# Side-chain replacements in a nanobody against an AAA+ ATPase

The target was an ORC1/DEAH AAA+ ATPase domain-containing protein from Pseudomonadota, possibly just one domain of it: MMRTKIVPVSNVARLSAASEALLDRAAGMPGMGLIHGDTGLGKTTAVTWLITRNNGVYVRALSTTTPSSLLRTIARELDLDPRPSNVETVEAIVQRLAETGRPLFVDEADYLVNRAALVETLRDIHDLATVPVVLIGMAGIQRKIKARQQLTGRIAQWVEFQPATREDVRLLAQHLAEVEIDDALLGALHEATHGSMRLAVVGLSHIEARAKAKGQKRIGLADWPAGTNFFFGDAPRRPAKAA

The starting binder was a 126-residue nanobody: DVQLVESGGGLVQAGGSLRLSCAASGFTFFLDNMYWGRQAPGKGREWVSGIIVELLLTAYASSVKGRFTISRDNAKNTLYLQMNNLKPEDTALYYCVKDKGGFPLLPHRFDRFGYWGQGTQVTVSS

Here is the predicted structure of the unmutated complex.
Amino acid sequence: MMRTKIVPVSNVARLSAASEALLDRAAGMPGMGLIHGDTGLGKTTAVTWLITRNNGVYVRALSTTTPSSLLRTIARELDLDPRPSNVETVEAIVQRLAETGRPLFVDEADYLVNRAALVETLRDIHDLATVPVVLIGMAGIQRKIKARQQLTGRIAQWVEFQPATREDVRLLAQHLAEVEIDDALLGALHEATHGSMRLAVVGLSHIEARAKAKGQKRIGLADWPAGTNFFFGDAPRRPAKAA
Amino acid sequence: DVQLVESGGGLVQAGGSLRLSCAASGFTFFLDNMYWGRQAPGKGREWVSGIIVELLLTAYASSVKGRFTISRDNAKNTLYLQMNNLKPEDTALYYCVKDKGGFPLLPHRFDRFGYWGQGTQVTVSS
Repeated sequence: MMRTKIVPVSNVARLSAASEALLDRAAGMPGMGLIHGDTGLGKTTAVTWLITRNNGVYVRALSTTTPSSLLRTIARELDLDPRPSNVETVEAIVQRLAETGRPLFVDEADYLVNRAALVETLRDIHDLATVPVVLIGMAGIQRKIKARQQLTGRIAQWVEFQPATREDVRLLAQHLAEVEIDDALLGALHEATHGSMRLAVVGLSHIEARAKAKGQKRIGLADWPAGTNFFFGDAPRRPAKAA
Repeated sequence: DVQLVESGGGLVQAGGSLRLSCAASGFTFFLDNMYWGRQAPGKGREWVSGIIVELLLTAYASSVKGRFTISRDNAKNTLYLQMNNLKPEDTALYYCVKDKGGFPLLPHRFDRFGYWGQGTQVTVSS
């Protein structure tokens, strides 16, 4: 056994636990999930990891998505030709999902949850194939979903991505930085990030660069002059509305 | 300029092992998600493995899970892929990949958004 293991950050730990609960659920238990949260909290990256880990089927909704286009997209991701009708296409999708056990992930679900036909299509796929169906959306989507009784009874796992904790920043420093960074400096960094994991990584890079420039193996708040920007230069860019 | 230089490929018998290296420059290696991709003869590019920095995660394609290990050495700006129990179907040109614009690369859209090295050939004989 390795003596030091990589411990996932808090949002990923919660996501992993929810995913395991859906996959290992007892027969007859609801198998839908909701992942939601603001941009910049690592949601898209964590979902990408989860899809890869579970051999998931990934589709993204658009404002122009219709039941026909949603089904066509799902079929394509399953290497199926669409059938002449939506009913036949659903049947083919359900058969392939049931055979493979692959979970279905639907991103940008904000475009879908107010549209009864799309909601019912996803509910039917889940009910018939019995594979997990996970919706992914922005903060606030959970309220819209709670208004949809055909979904709320089926969503067993609700995961809200939260801002990074002080412990998340400590874990990043422990695994990424070669220099030792004291708790006071990590706390100041955490506050400056406002919970952004990407900004935490940037700040750690700059702290380490400063320590190495001075030949220090350990750096603390006393070594970080008041007013020094943790994110000197351009902060890492975040894709607009990418999640 | 982003530069990614892969090495460590070669000819190996089935069941054998290789370690690939990728020397990276032209960006802040510490900050970026890094991946290995591959392309078998006559096939499209396939995502193999990745490190997701801000989440402290590694990920693997199902075809290589349990046999391949991705790692990085930030002091040397080097990405590694330890490949064990190699099979003939692992024969491919292996690429080191940096994401483009900070968006994580989805396995089914892997070839659309990344800086790719020139690759290193791995050939596994039966």

At the outset, the nanobody's CDR2 lay against a largely nonpolar target surface that included V9 in the N-terminal loop and the helical residues V12, T45, A46, W49, L172, L176 and V201. CDR1 also reached target V201, while CDR3 lay over target T44, T48, T52 and the strand residue Y58.

All structures and binding changes described here were predicted by computation, and none was observed experimentally. Numbering runs sequentially along each chain, without an antibody numbering scheme. Replacements are always in the binder, and "the parent sequence" means the best design at the time of each trial.

## Trial 1: L57Y/L106S

The L57Y/L106S mutant was predicted to bind far less avidly than the parent sequence. L57 in CDR2 had rested on target V12 and W49, and L106 in CDR3 on target T48 and Y58. The variant could not be placed reliably. Disturbing two hydrophobic contacts at once, one with a bulkier side chain and one with a small polar one, may have cost too much.

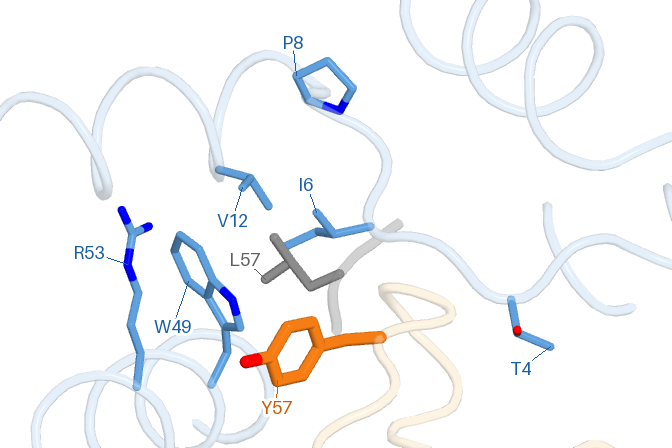
L57Y near target I6, V12 and W49, with the old side chain gray, the new one orange and target residues blue. In every panel, a dashed line is a polar contact in that particular model; the text follows the consensus of the predictions, so the two can differ.

## Trial 2: I52Y/V53I

With I52Y/V53I, the modelled complex seemed more tightly bound. Both positions lie in CDR2, and the pose shifted. Y52 kept isoleucine's contact with target T45 but exchanged W49 for T48, while I53 left target L176 and V201 for R198. Binder L31 gained a backbone hydrogen bond to target R198, although binder F30 lost several hydrophobic contacts. The larger side chains may have seated the loop better, but neither could be credited alone. Both were carried forward.

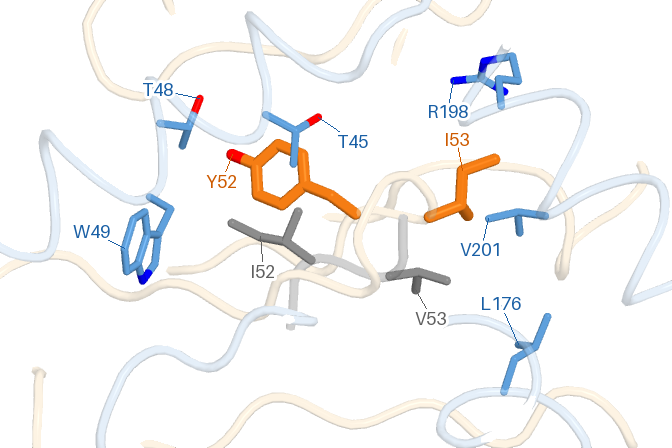
I52Y/V53I among target T45, T48, W49, R198 and V201.

## Trial 3: A59S/P104S

In the prediction, the A59S/P104S variant looked like a worse binder than the parent sequence. A59 in CDR2 had sat against target T52, whereas serine only grazed T4 and T52. In CDR3, P104 had touched target T44, and serine found no lasting partner. Framework W47 also lost target T52. The serines probably gave up small nonpolar contacts without gaining hydrogen bonds in return.

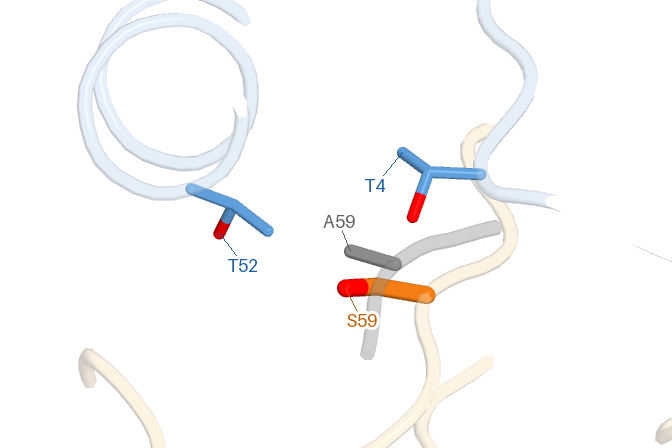
A59S beside target T4 and T52.

## Trial 4: T58D/A59Y

For T58D/A59Y, the predicted verdict was neutral, and the parent sequence stayed. T58 in CDR2 had formed a main-chain hydrogen bond with target K5. In a shifted pose, D58 instead made a salt bridge with target R3, and Y59 extended alanine's T52 contact to target R53. Contacts elsewhere were both made and broken, so gains and losses may have cancelled.

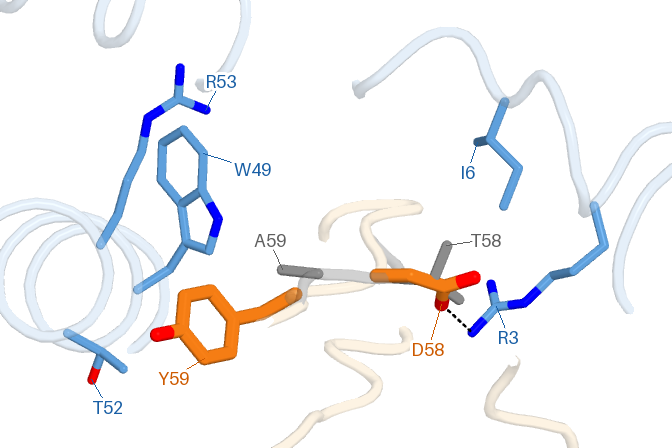
T58D/A59Y near target R3, T52 and R53, with the old binder laid onto the new pose.

## Trial 5: Y52G/H108L

The Y52G/H108L mutant was expected to bind much more weakly than the parent sequence, and it had no dependable pose. Glycine removed the ring that had covered target T45 and T48. H108 in CDR3 had leaned on target Y58 and hydrogen-bonded to E77, a bond that a leucine side chain cannot make. Either loss could have mattered.

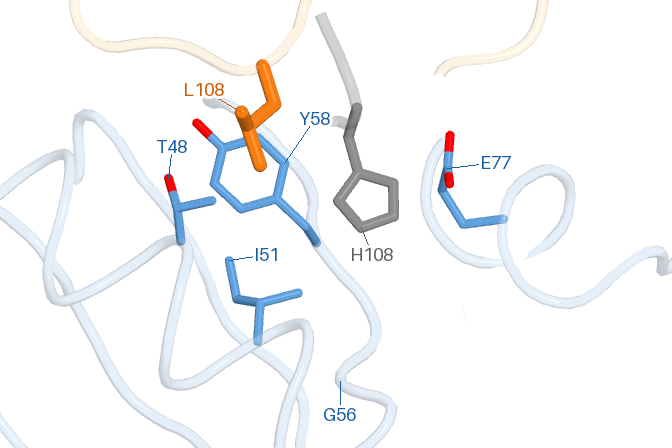
H108L near target Y58 and E77, with the variant laid onto the earlier design's pose.

## Trial 6: T58I/R109G

With T58I/R109G, the complex seemed more loosely bound in the model. The pose was different, with I58 touching target M2 and I6 in place of the main-chain bond to K5. Glycine removed a CDR3 positive charge from beside target R60 and made no stable contact. Any relief of repulsion apparently failed to pay for the rearrangement.

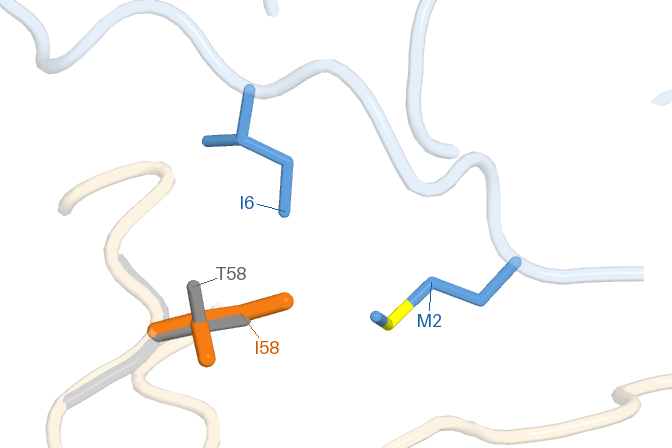
T58I beside target M2 and I6, with the old binder laid onto the new pose.

## Trial 7: Y52T/L55V

The Y52T/L55V variant looked like a far worse binder by prediction, with no convincing placement on the target. Y52 had covered target T45 and T48. L55 in CDR2 had occupied a pocket lined by target I6, V9, V12, T45 and A46, with its main chain bonded to V7. Two shorter, beta-branched side chains probably could not fill these spaces.

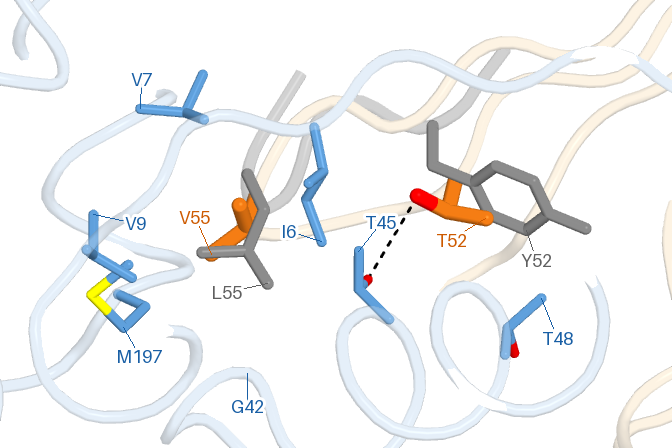
Y52T/L55V among target I6, V7, V9, T45 and T48.

## Trial 8: L57W/R109K

The computed verdict on L57W/R109K was a large loss. Tryptophan retained leucine's contacts with target I6, T45, T48 and W49 and added T4, K5 and T52. K109 lay against target E77, where arginine had been near R60. However, the pose shifted, and binder L55 lost target V9 while binder I53 lost R198. The bulky indole may have gained its contacts at its neighbours' expense.

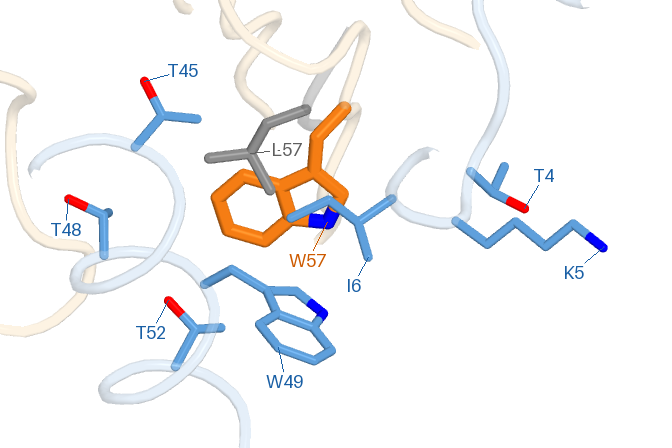
L57W against target T4, K5, I6, T48, W49 and T52.

## Trial 9: L55S/P107S

The L55S/P107S mutant was predicted to bind far less avidly than the parent sequence. S55 preserved the main-chain bond to target V7 but, of the pocket lining, touched only I6. In CDR3, S107 traded proline's contact with target T48 for a hydrogen bond to E77, and binder E54 gained a salt bridge with target R198. These polar additions apparently could not make up for a vacated hydrophobic pocket.

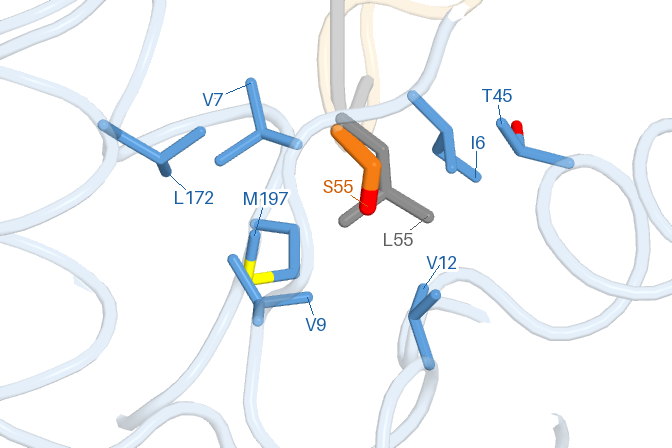
L55S among target I6, V7, V9, V12 and T45.

## Trial 10: F30Y/L55F

With F30Y/L55F, the predicted complex seemed more tightly bound. F55 kept all of leucine's contacts, including the bond to target V7, and also reached G42 and M197. In CDR1, F30 had rested on target S205, whereas Y30 only brushed V202, H206 and F232. Fuller occupation of the pocket was the likelier explanation, though Y30 could have contributed. Both replacements were carried forward.

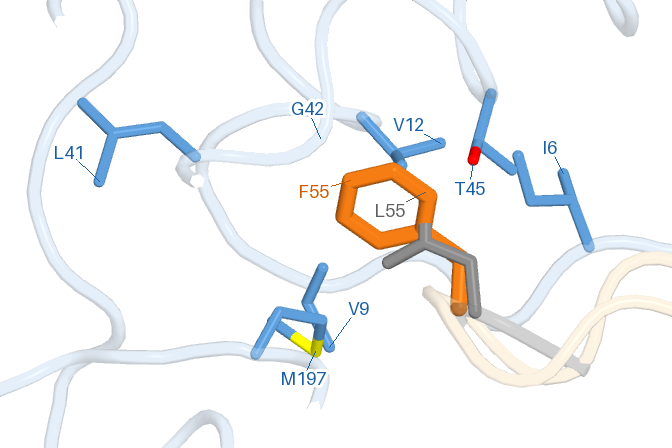
L55F among target I6, V9, V12, G42, T45 and M197.

## Trial 11: I53V/F55L

The I53V/F55L variant looked, in the model, like a worse binder than the parent sequence. V53 kept target V201 but lost R198, and binder L56 lost target L172. L55 touched the same residues as F55, so any advantage of the ring presumably lay in how snugly it fitted.

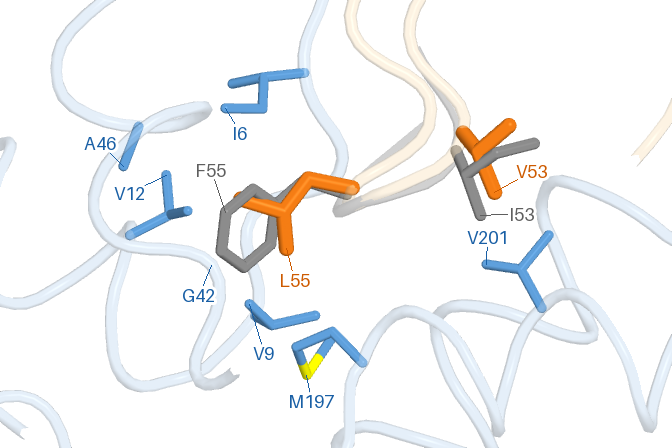
I53V/F55L with target V9, V12, G42, M197 and V201.

## Trial 12: F55L/L56I

For F55L/L56I, the predicted verdict was a loss. This time L55 fell short of target V9. In CDR2, I56 retained target V7, L172, H175 and L176 but lost V201. Binder I53 also lost V201, and framework G66 lost its main-chain bond to target M2. Even these conservative replacements seemed to loosen the fit.

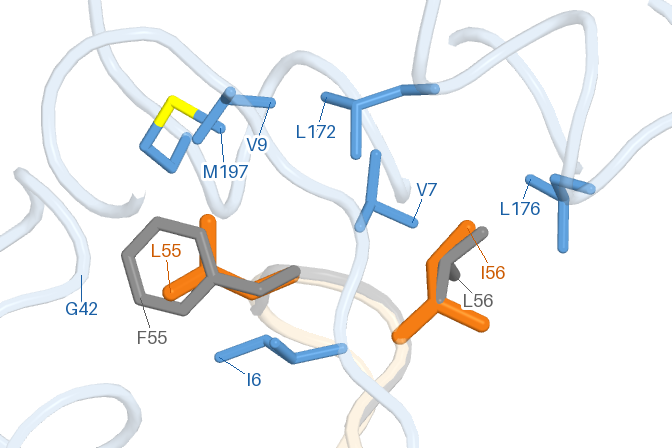
F55L/L56I with target V7, V9, L172, L176 and M197.

## Trial 13: L57I/A59N

The L57I/A59N mutant was expected to bind far more weakly than the parent sequence, and its pose was uncertain. L57 had fitted among target I6, T45, T48 and W49, with binder A59 against target T52. Isoleucine is as greasy as leucine but branches closer to the backbone, so shape may have mattered, as may the polar asparagine.

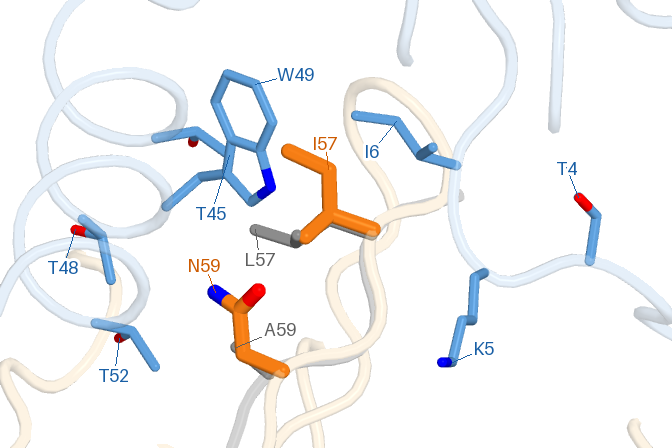
L57I/A59N near target I6, T45, T48, W49 and T52.

## Trial 14: L31E/F55L

With L31E/F55L, the modelled complex seemed more loosely bound. E31 in CDR1 kept both the backbone bond to target R198 and the contact with V202, although it put a charge against a nonpolar residue. L55 again lost target V9. Every return to leucine had now lowered predicted binding, which supported phenylalanine, though each came with a second replacement.

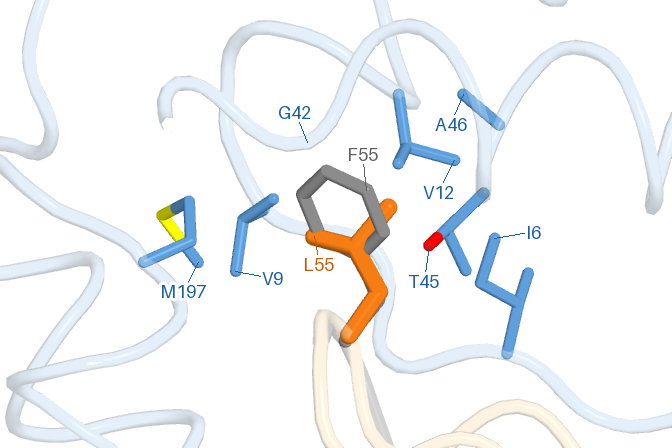
F55L among target I6, V9, V12, G42 and M197.

## Trial 15: L56S/T58P

By prediction, the L56S/T58P variant looked like a much worse binder, and no credible pose emerged. Serine removed most of the side chain that had bridged target V7, L172, H175, L176 and V201. Proline lacks a backbone NH and restricts the chain, so it may have disrupted the pairing of T58 with target K5.

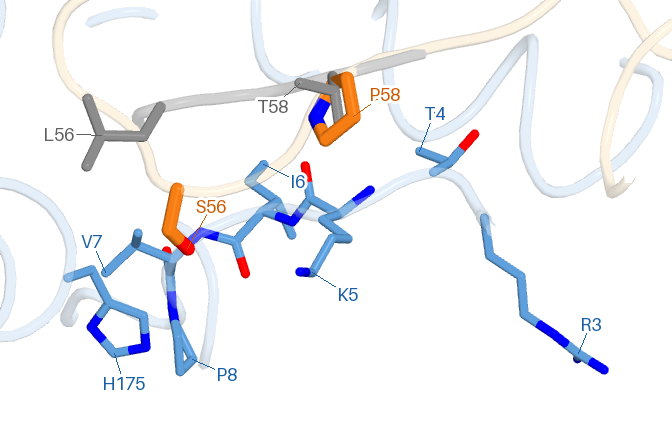
L56S/T58P near target K5, V7 and H175, with the variant laid onto the earlier design's pose.

## Trial 16: L57A/G102S

The computed verdict on L57A/G102S was a large loss. In a shifted pose, A57 kept only target W49, giving up I6, T45 and T48. G102 in CDR3 had only skimmed target R198, and serine made no persistent contact. Binder E54 exchanged its hydrogen bond to target T45 for a salt bridge with R198. Lost hydrophobic packing at position 57 was the more plausible cause.

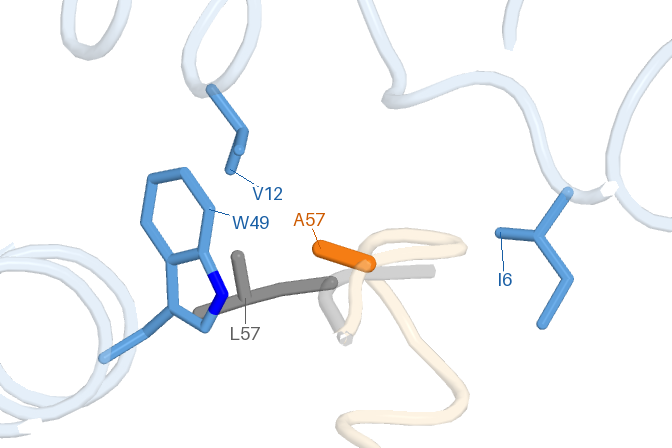
L57A near target I6, V12 and W49, with the old binder laid onto the new pose.

## The final design

The best design came from trial 10 and carried F30Y/I52Y/V53I/L55F: DVQLVESGGGLVQAGGSLRLSCAASGFTFYLDNMYWGRQAPGKGREWVSGIYIEFLLTAYASSVKGRFTISRDNAKNTLYLQMNNLKPEDTALYYCVKDKGGFPLLPHRFDRFGYWGQGTQVTVSS

It was predicted to bind far better than the starting nanobody, with moderate confidence in the modelled interface.

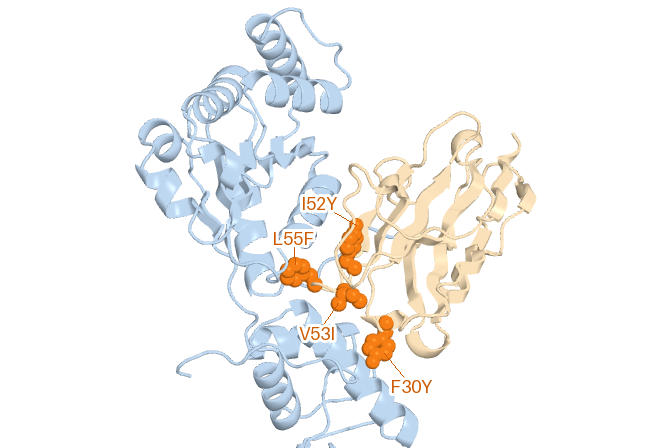
The final complex, with the target pale blue, the binder pale orange and side chains that differ from the start as orange spheres.

## What this target wants from a binder

The predictions favored an interface carried by a hydrophobic CDR2. They preferred phenylalanine at binder position 55, filling the pocket around target V9, V12, G42 and M197. They also favored leucine at 56 against target L172, H175 and L176, and leucine at 57 between target I6 and W49. Tyrosine at 52 over target T45 and T48 did well together with isoleucine at 53 beside target R198 and V201.

Around this core, the favored design paired the main chains of binder F55 and T58 with target V7 and K5. In CDR3, P104 and L106 supplied nonpolar contacts, and H108 hydrogen-bonded to target E77.

The predictions disfavored small or polar side chains at binder positions 52, 55 and 56, proline at 58, and every alternative tried at 57, whether larger, smaller or differently branched. New salt bridges did not rescue variants that had lost core packing. Because replacements always came in pairs, each single-position preference remains an inference.